The binder covers a surface of the target where a helix, studded with aromatic side chains and a few charged ones, lies beside the edge of a β-strand. The target is a putative pterin-4-alpha-carbinolamine dehydratase from Flavobacteriaceae, and the binder is a 91-residue minibinder. Every structure and every effect on binding described here comes from computation, not experiment.

Target sequence: MEKLSSKQIKDQMSSLEGWEFVNDGIETSFEFKNFKEAFTVMTRIAFECEAQNHHPEWSNVYNSLNIRLSTHDAKGVTEKDFTLARSIEKIIESE

Starting binder: DPPPKAKNGLDLELSVTLDSKKGILILAVPGEKEITDWLIKKAGSVEKFQEFLYEEFMKVAPEYVDVDNTTVRIDLIDLETGEIDSKEFKN

Predicted structure:
């Protein structure tokens, strides 16, 4: 999977509200009501990660969830990162 | 007591693995010891925390996998030592 160009990244980022391109990765954060709701969302995301065979760098502190996506083999952002990011947003929207 | 503060941004993670040969669905929960211990204390015991995770996990898992033929295993993983506290659950 090849690293996306700056133009490709800009185009893809235009459809991802709340995400930022930082240090060759895309990042976002979410706040939930409590740990239970954060865990439920993380569980859905974990299943998507397994289905797509692509995994984030993420951190949960009680009710907050920070997510960073990049493709280590490409040393940057690829289409895999955006595909997973879109799936994550879909999960968040249905909550 | 207030929740501990993560220093590396990796307080808890989740991963899901299906071992189809053994019929085992594994939820791995790596975490920093201070964070995990705090959550265990709030739940009352390590067993109660694992039961809580199993119950919440099972609200979601059937949407993705056939759980009728699958044992669910909850692995609490200490990120500092690599030690694992495992508990299996059957439907």
């Amino acid at each position: 999977m090849e690293k996306l160009s700056s133009k490709q990244i800009k185009d893809q980022m235009s459809s991802l509200e709340g995400w930022e391109f930082v240090n060759d990765g895309i990042e976002t954060s979410f706040e939930f009501k409590n740990f239970k709701e954060a865990f439920t969302v993380m569980t859905r995301i974990a299943f998507e990660c397994e289905a797509q065979n692509h995994h984030p760098e993420w951190s949960n502190v009680y009710n907050s969830l920070n997510i960073r996506l990049s493709t280590h083999d490409a040393k940057g952002v690829t289409e895999k990162d955006f595909t997973l990011a879109r799936s994550i947003e879909k999960i968040i929207e249905s909550e | 007591d207030p929740p501990p503060k993560a220093k590396n941004g990796l307080d808890l993670e989740l991963s899901v693995t299906l071992d189809s040969k053994k019929g085992i669905l594994i939820l791995a929960v790596p975490g920093e010891k201070e964070i995990t211990d705090w959550l265990i204390k709030k739940a009352g015991s390590v067993e109660k925390f694992q039961e809580f995770l199993y119950e919440e996990f099972m609200k979601v898992a059937p949407e993705y996998v056939d759980v009728d033929n699958t044992t669910v295993r909850i692995d609490l993983i200490d990120l500092e030592t690599g030690e694992i506290d495992s508990k299996e659950f059957k439907n």

At the start, the binder's first strand pairs with target N60 through the backbone of L12, while its second helix lies across target F35, F39, T43 and F47. Swaps always refer to the binder, and each design is made from the best design so far.

The L12E/V16S variant is predicted to bind far less strongly than the starting design. In the first strand, L12 rests against target F35 and N60, and V16 against target A46 and F47. The variant has no reliable pose, plausibly because a charge and a small hydroxyl are poor cover for these largely nonpolar spots.

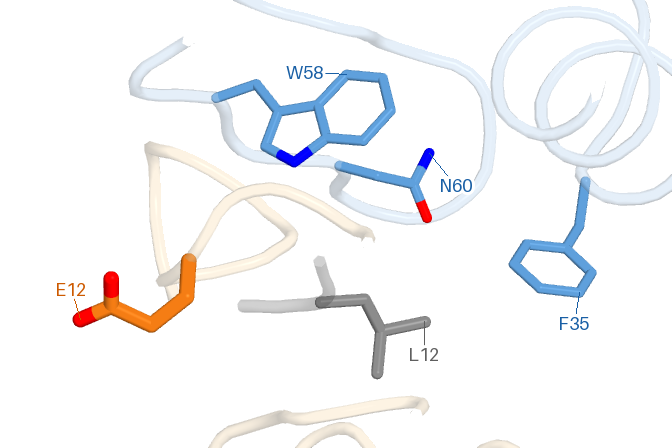
L12E, laid onto the earlier pose, near target F35, W58 and N60, with the old side chain gray, the new one orange and target residues blue. Here and below, any dashes link polar atoms that lie close in one sampled model; a bond that most other predictions lack is treated as absent in the text.

For F57H/A61F, the prediction is a large regression. Both second-helix positions meet target F47, and F57 also reaches target T43. The variant cannot be placed with confidence. Histidine may be too polar here, or phenylalanine too large for an alanine's space.

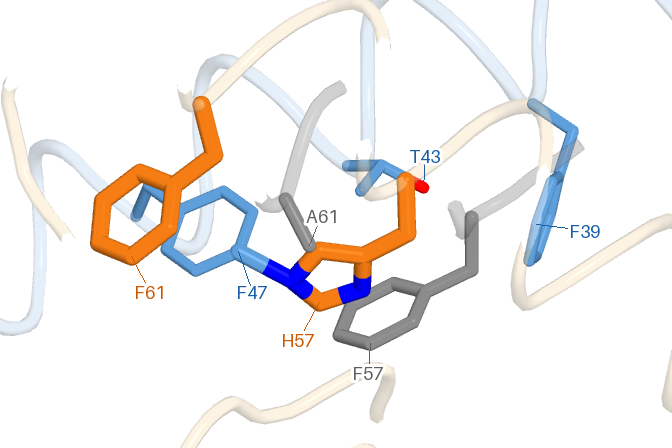
F57H/A61F with target F39, T43 and F47.

Predicted affinity increases following E13R/L25F, and both swaps are carried forward. In the first strand, E13 leans on target W58, whereas arginine only grazes it and target P56. In the second strand, position 25 gives up its contact with target F47. Elsewhere, binder L14 gains target T43 and binder F49 gains target F35, but the swapped residues' own contacts do not explain the improvement.

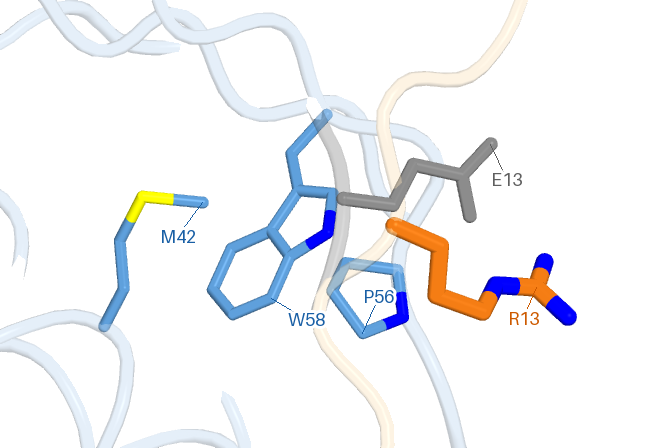
E13R with target M42, P56 and W58.

The P4D/E63D variant is expected to bind about as strongly as the best design so far and is not kept. Loop residue P4 has only a marginal contact with target V61 to lose. On the second helix, the shorter aspartate preserves the salt bridge from position 63 to target R44, suggesting that either acid serves.

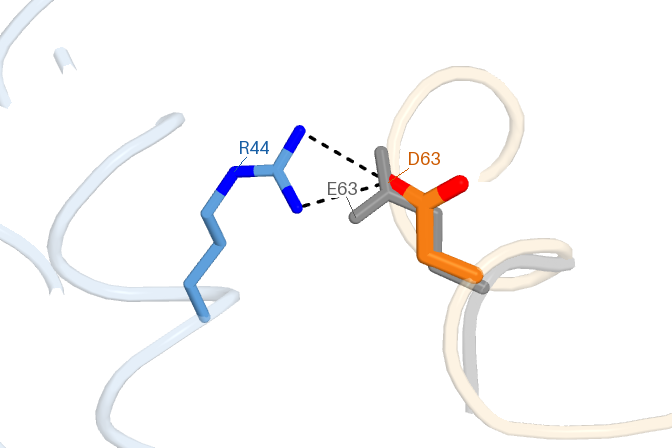
E63D with target R44.

W38E/Y64D is computed to be a large step back. On the first helix, the packing of W38 against target Y62 becomes a hydrogen bond. On the second, Y64 covers target R44 and F47, but aspartate holds neither. The pose moves and binder E63 loses its salt bridge. Acids seem poor substitutes for one or both rings.

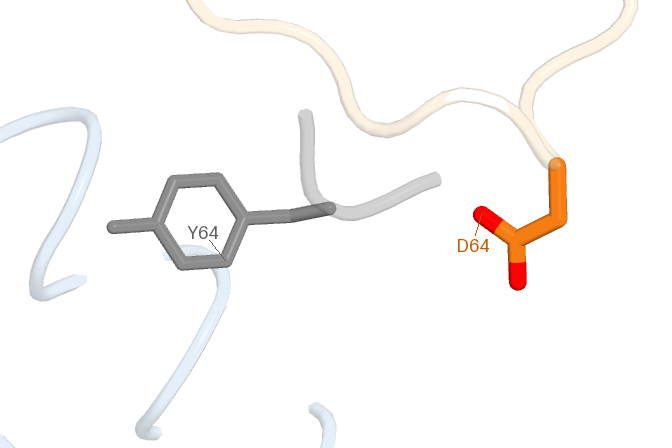
Y64D, with the old binder laid onto the new pose and no target residue close enough to draw.

Modelled affinity is roughly maintained after L12V/L53F, which is not adopted. Valine loses L12's backbone hydrogen bond to target W58 and its contact with target N60, while phenylalanine meets target F35 and F39 as L53 does. The binder shifts, bringing its L10 to target S59 and its F25 to target A46, which may offset the losses.

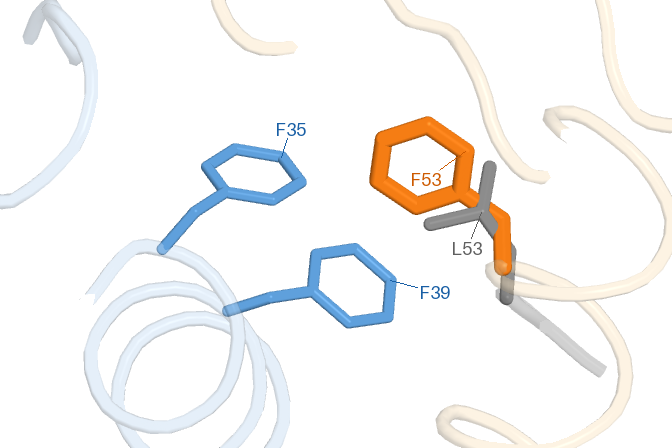
L53F with target F35 and F39.

The L12P/R13K/K48A variant is predicted to bind less strongly. Proline has no amide hydrogen to donate, and the bond from position 12 to target W58 disappears. K13 merely brushes target N60, and position 48, on the second helix, has no stable contact either way. In the altered pose, binder L14 pairs with target N60 but leaves target F39, M42 and T43, a possible source of the loss.

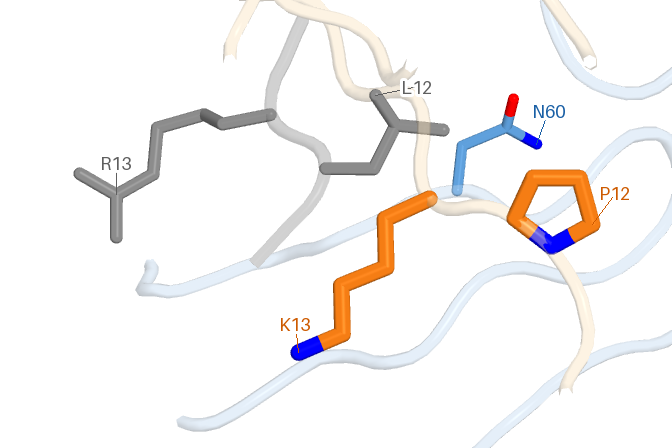
L12P/R13K near target N60, with the old binder laid onto the new pose.

With I35L/L53I/F57M, the calculation gives an improvement, and this becomes the best design so far. First-helix position 35 stays on target V61, and position 53 on target F35 and F39. Flexible methionine keeps F57's contacts with target T43 and F47 and adds target F39. The binder settles differently, with its F25 against target A46 and F47 and its L10 against target S59. Better hydrophobic fit is a reasonable explanation, though no single swap can be credited.

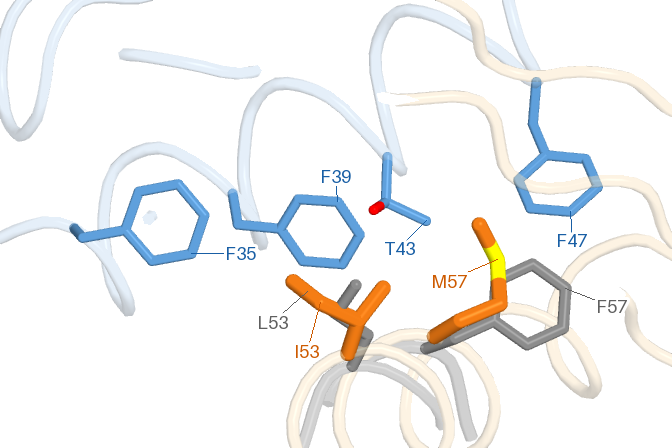
F57M/L53I with target F35, F39, T43 and F47.

Expected affinity falls sharply following A28S/P30K. In the current pose, the binder's second strand runs along the target's strand, with backbone hydrogen bonds from A28 to target W58 and from P30 to target N60. Both vanish as the binder moves, so the loss probably reflects broken strand pairing.

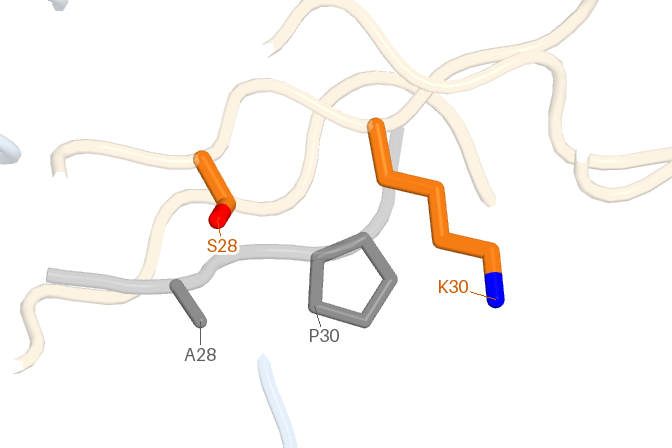
P30K/A28S, with the old binder laid onto the new pose and no target residue close enough to draw.

The P30K/I53L variant is computed to bind much less strongly. K30 again fails to pair with target N60, the pose changes, and L53 keeps target F39 but misses target F35. Since leucine served at 53 in earlier designs, suspicion falls on losing the proline, whose ring may hold the backbone in shape for pairing.

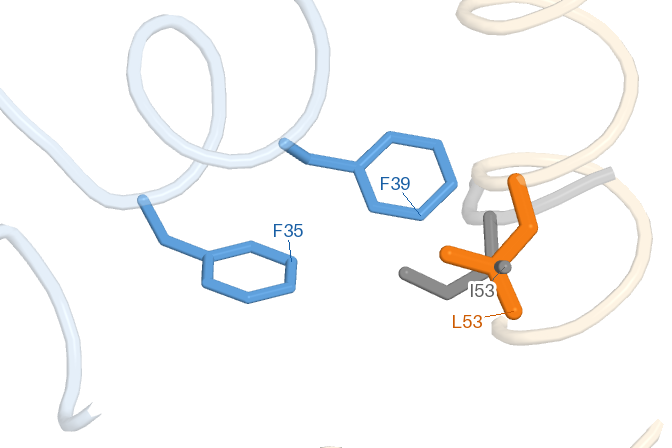
I53L with target F35 and F39.

L10N/L27N/A61V is a large predicted regression. Loop position 10 loses target S59, while V61 still meets target F47. In the second strand, L27 nestles among target F39, T43 and A46, but asparagine only skims target W58, and binder A28 loses its backbone bond. A polar amide is likely ill suited to that nonpolar patch, though the other swaps may contribute.

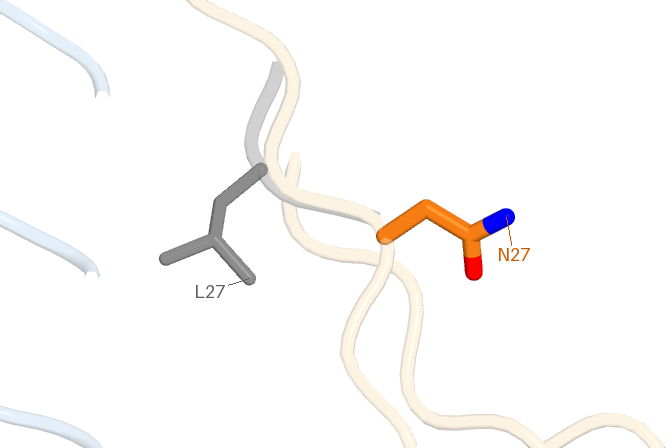
L27N, with the old binder laid onto the new pose and no target residue close enough to draw.

Computed affinity drops steeply with L10S/P30Q. Serine trades L10's contact with target S59 for a hydrogen bond to the backbone of target W58. Glutamine, like lysine, loses the pairing of position 30 with target N60, and the displaced binder withdraws its L27 from target F39 and T43. The new bond apparently cannot compensate.

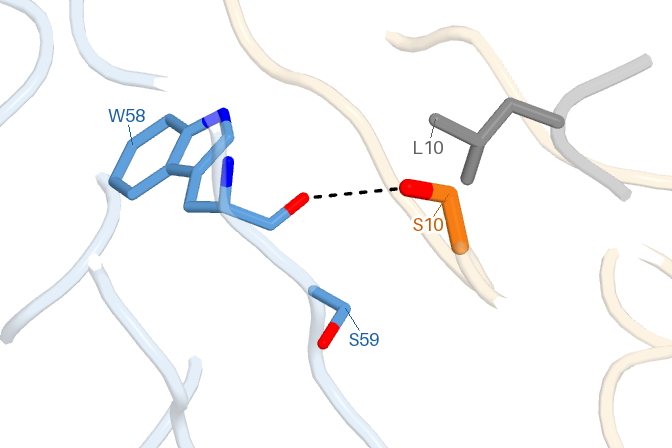
L10S near target W58 and S59, with the old binder laid onto the new pose.

The G9K/L35M variant is predicted to bind more strongly, and both swaps are retained. Loop position 9 has no lasting target contact before or after. Methionine keeps L35's contact with target V61 and extends to target Y62, while binder V16 gains target F39. The longer nonpolar side chain may fill this edge better, although its effect is not isolated.

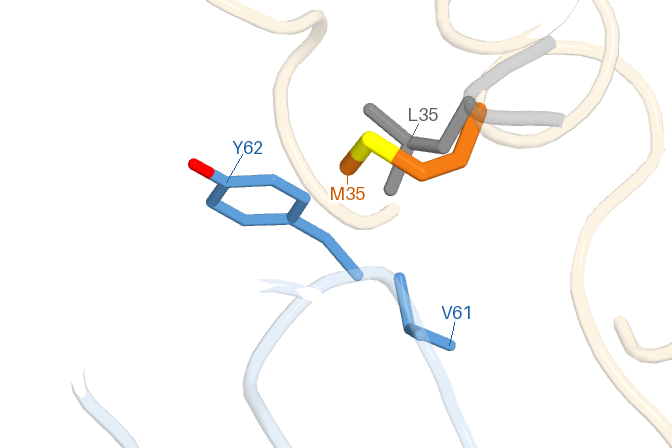
L35M with target V61 and Y62.

For K59L/Y64E, the model gives a marked regression. Leucine removes the second helix's K59 charge from beside target K36, which should relieve repulsion, but makes no contact itself. Glutamate abandons Y64's contact with target F47, as aspartate did, making the missing ring the likelier cause.

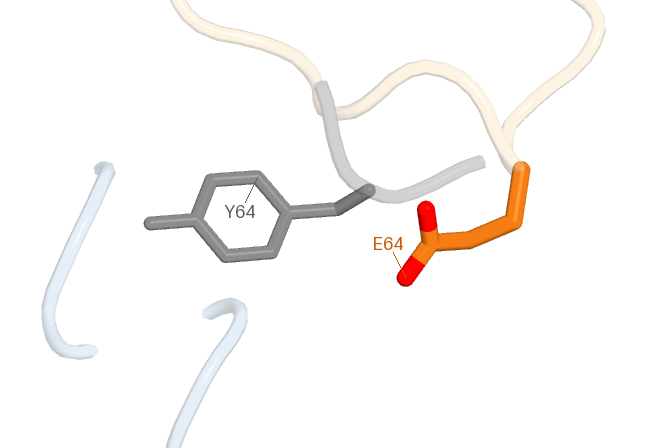
Y64E, with the old binder laid onto the new pose and no target residue close enough to draw.

Predicted affinity decreases greatly following V29K/E32D/E56D. Second-strand V29 sits among target M42, W58, S59 and N60. Lysine hydrogen-bonds to target N60 but loses target W58 and S59. Loop position 32 stays on target V61, and second-helix D56 adds a salt bridge to target K36 and a hydrogen bond to target T40. These polar gains seem outweighed by poorer packing, as binder V16 and M57 also leave target F39.

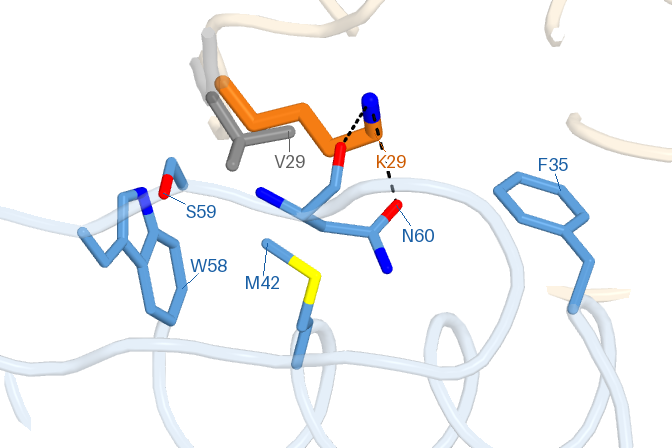
V29K with target F35, M42, W58, S59 and N60.

The L10Q/Y64L variant is expected to bind far less strongly. Glutamine scarcely reaches L10's partner, target S59. Leucine still meets target F47 in place of Y64, and binder L27 loses target M42. These modest changes do not fully explain so large a drop, though it fits a preference for leucine at 10, a ring at 64, or both.

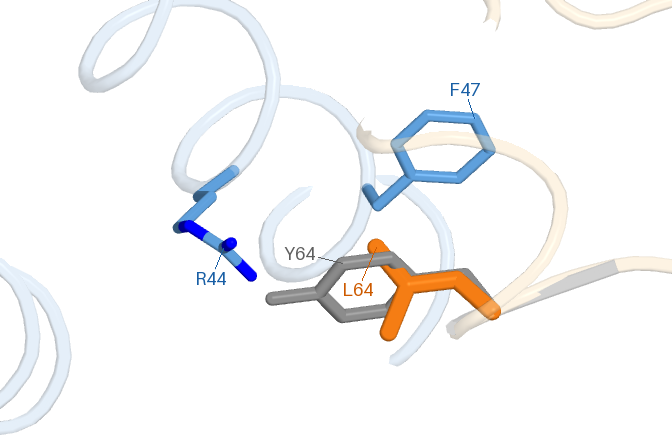
Y64L with target R44 and F47.

F52M/E56Q brings essentially no computed change and is set aside. On the second helix, M52 retains F52's contacts with target F35 and K36. Q56 stays against target K36 and F39 and adds a hydrogen bond to target T40. The charge at 56 thus appears dispensable, at least in this combination.

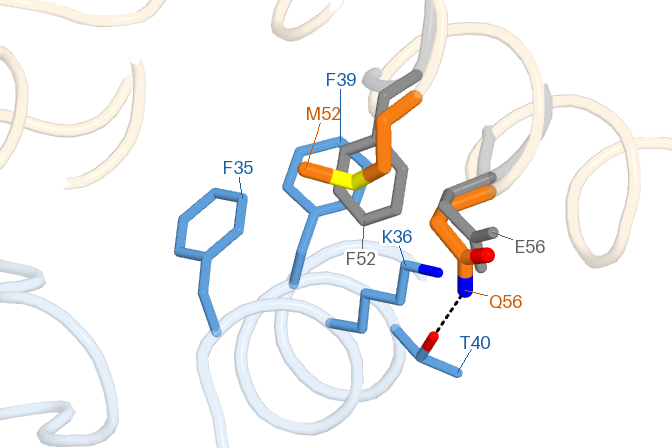
E56Q/F52M with target F35, K36, F39 and T40.

Affinity is expected to decrease with V29K/P30I/K59F. K29 again bonds to target N60 while losing target W58 and S59. Isoleucine preserves the backbone pairing with target N60, perhaps because β-branched residues favor strands, but lacks P30's contact with target W58. F59 removes the charge near target K36 and only grazes target R44. Thinner packing along the target's strand may account for the loss.

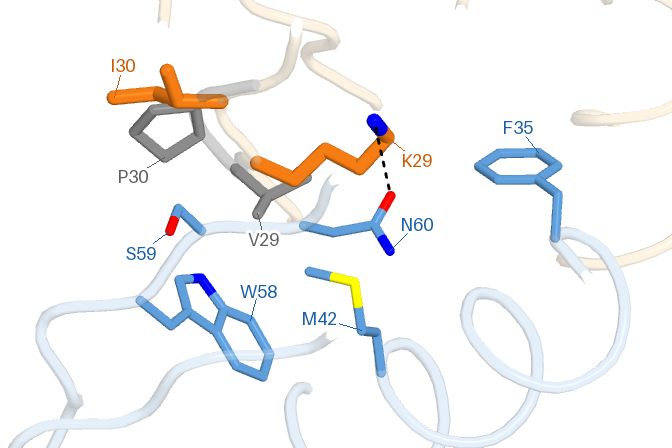
V29K/P30I with target F35, M42, W58, S59 and N60.

The best design overall is the G9K/L35M variant, which differs from the start by G9K/E13R/L25F/I35M/L53I/F57M. It has a confidently modelled interface and is predicted to bind far more strongly than the starting design.

Final binder: DPPPKAKNKLDLRLSVTLDSKKGIFILAVPGEKEMTDWLIKKAGSVEKFQEFIYEEMMKVAPEYVDVDNTTVRIDLIDLETGEIDSKEFKN

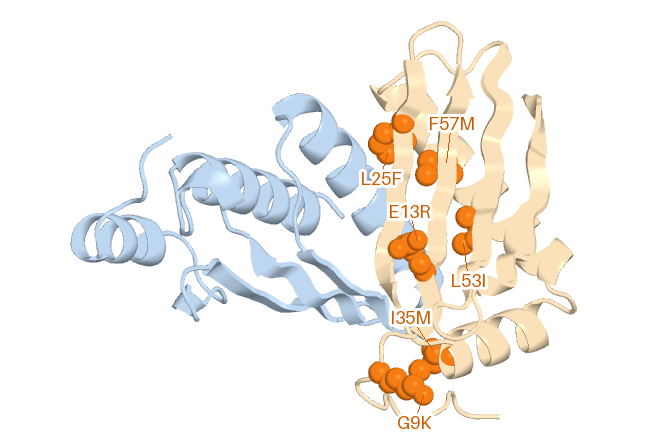
The final complex, with the target pale blue, the binder pale orange and side chains that differ from the start as orange spheres.

The predictions favor a binder that pairs with the target's strand and covers the adjoining helix with nonpolar side chains. Binder A28 and P30 supply backbone bonds to target W58 and N60, with compact V29 between them and L10 against target S59. Binder F25, L27, I53 and M57 spread over the helix from target F35 to F47, where a small residue at binder position 61 and tyrosine at 64 are also favored. At the edges, binder M35 and W38 cover target Y62, and either acid at binder position 63 pairs with target R44. Binder positions 52 and 56 appear to tolerate conservative swaps.

The changes to avoid, bearing in mind that all were made in combination, are polar residues at binder positions 10 and 27, lysine at 29, and replacement of P30 or Y64. On this surface, the predictions do not favor new hydrogen bonds or salt bridges that come at the expense of nonpolar packing or strand pairing.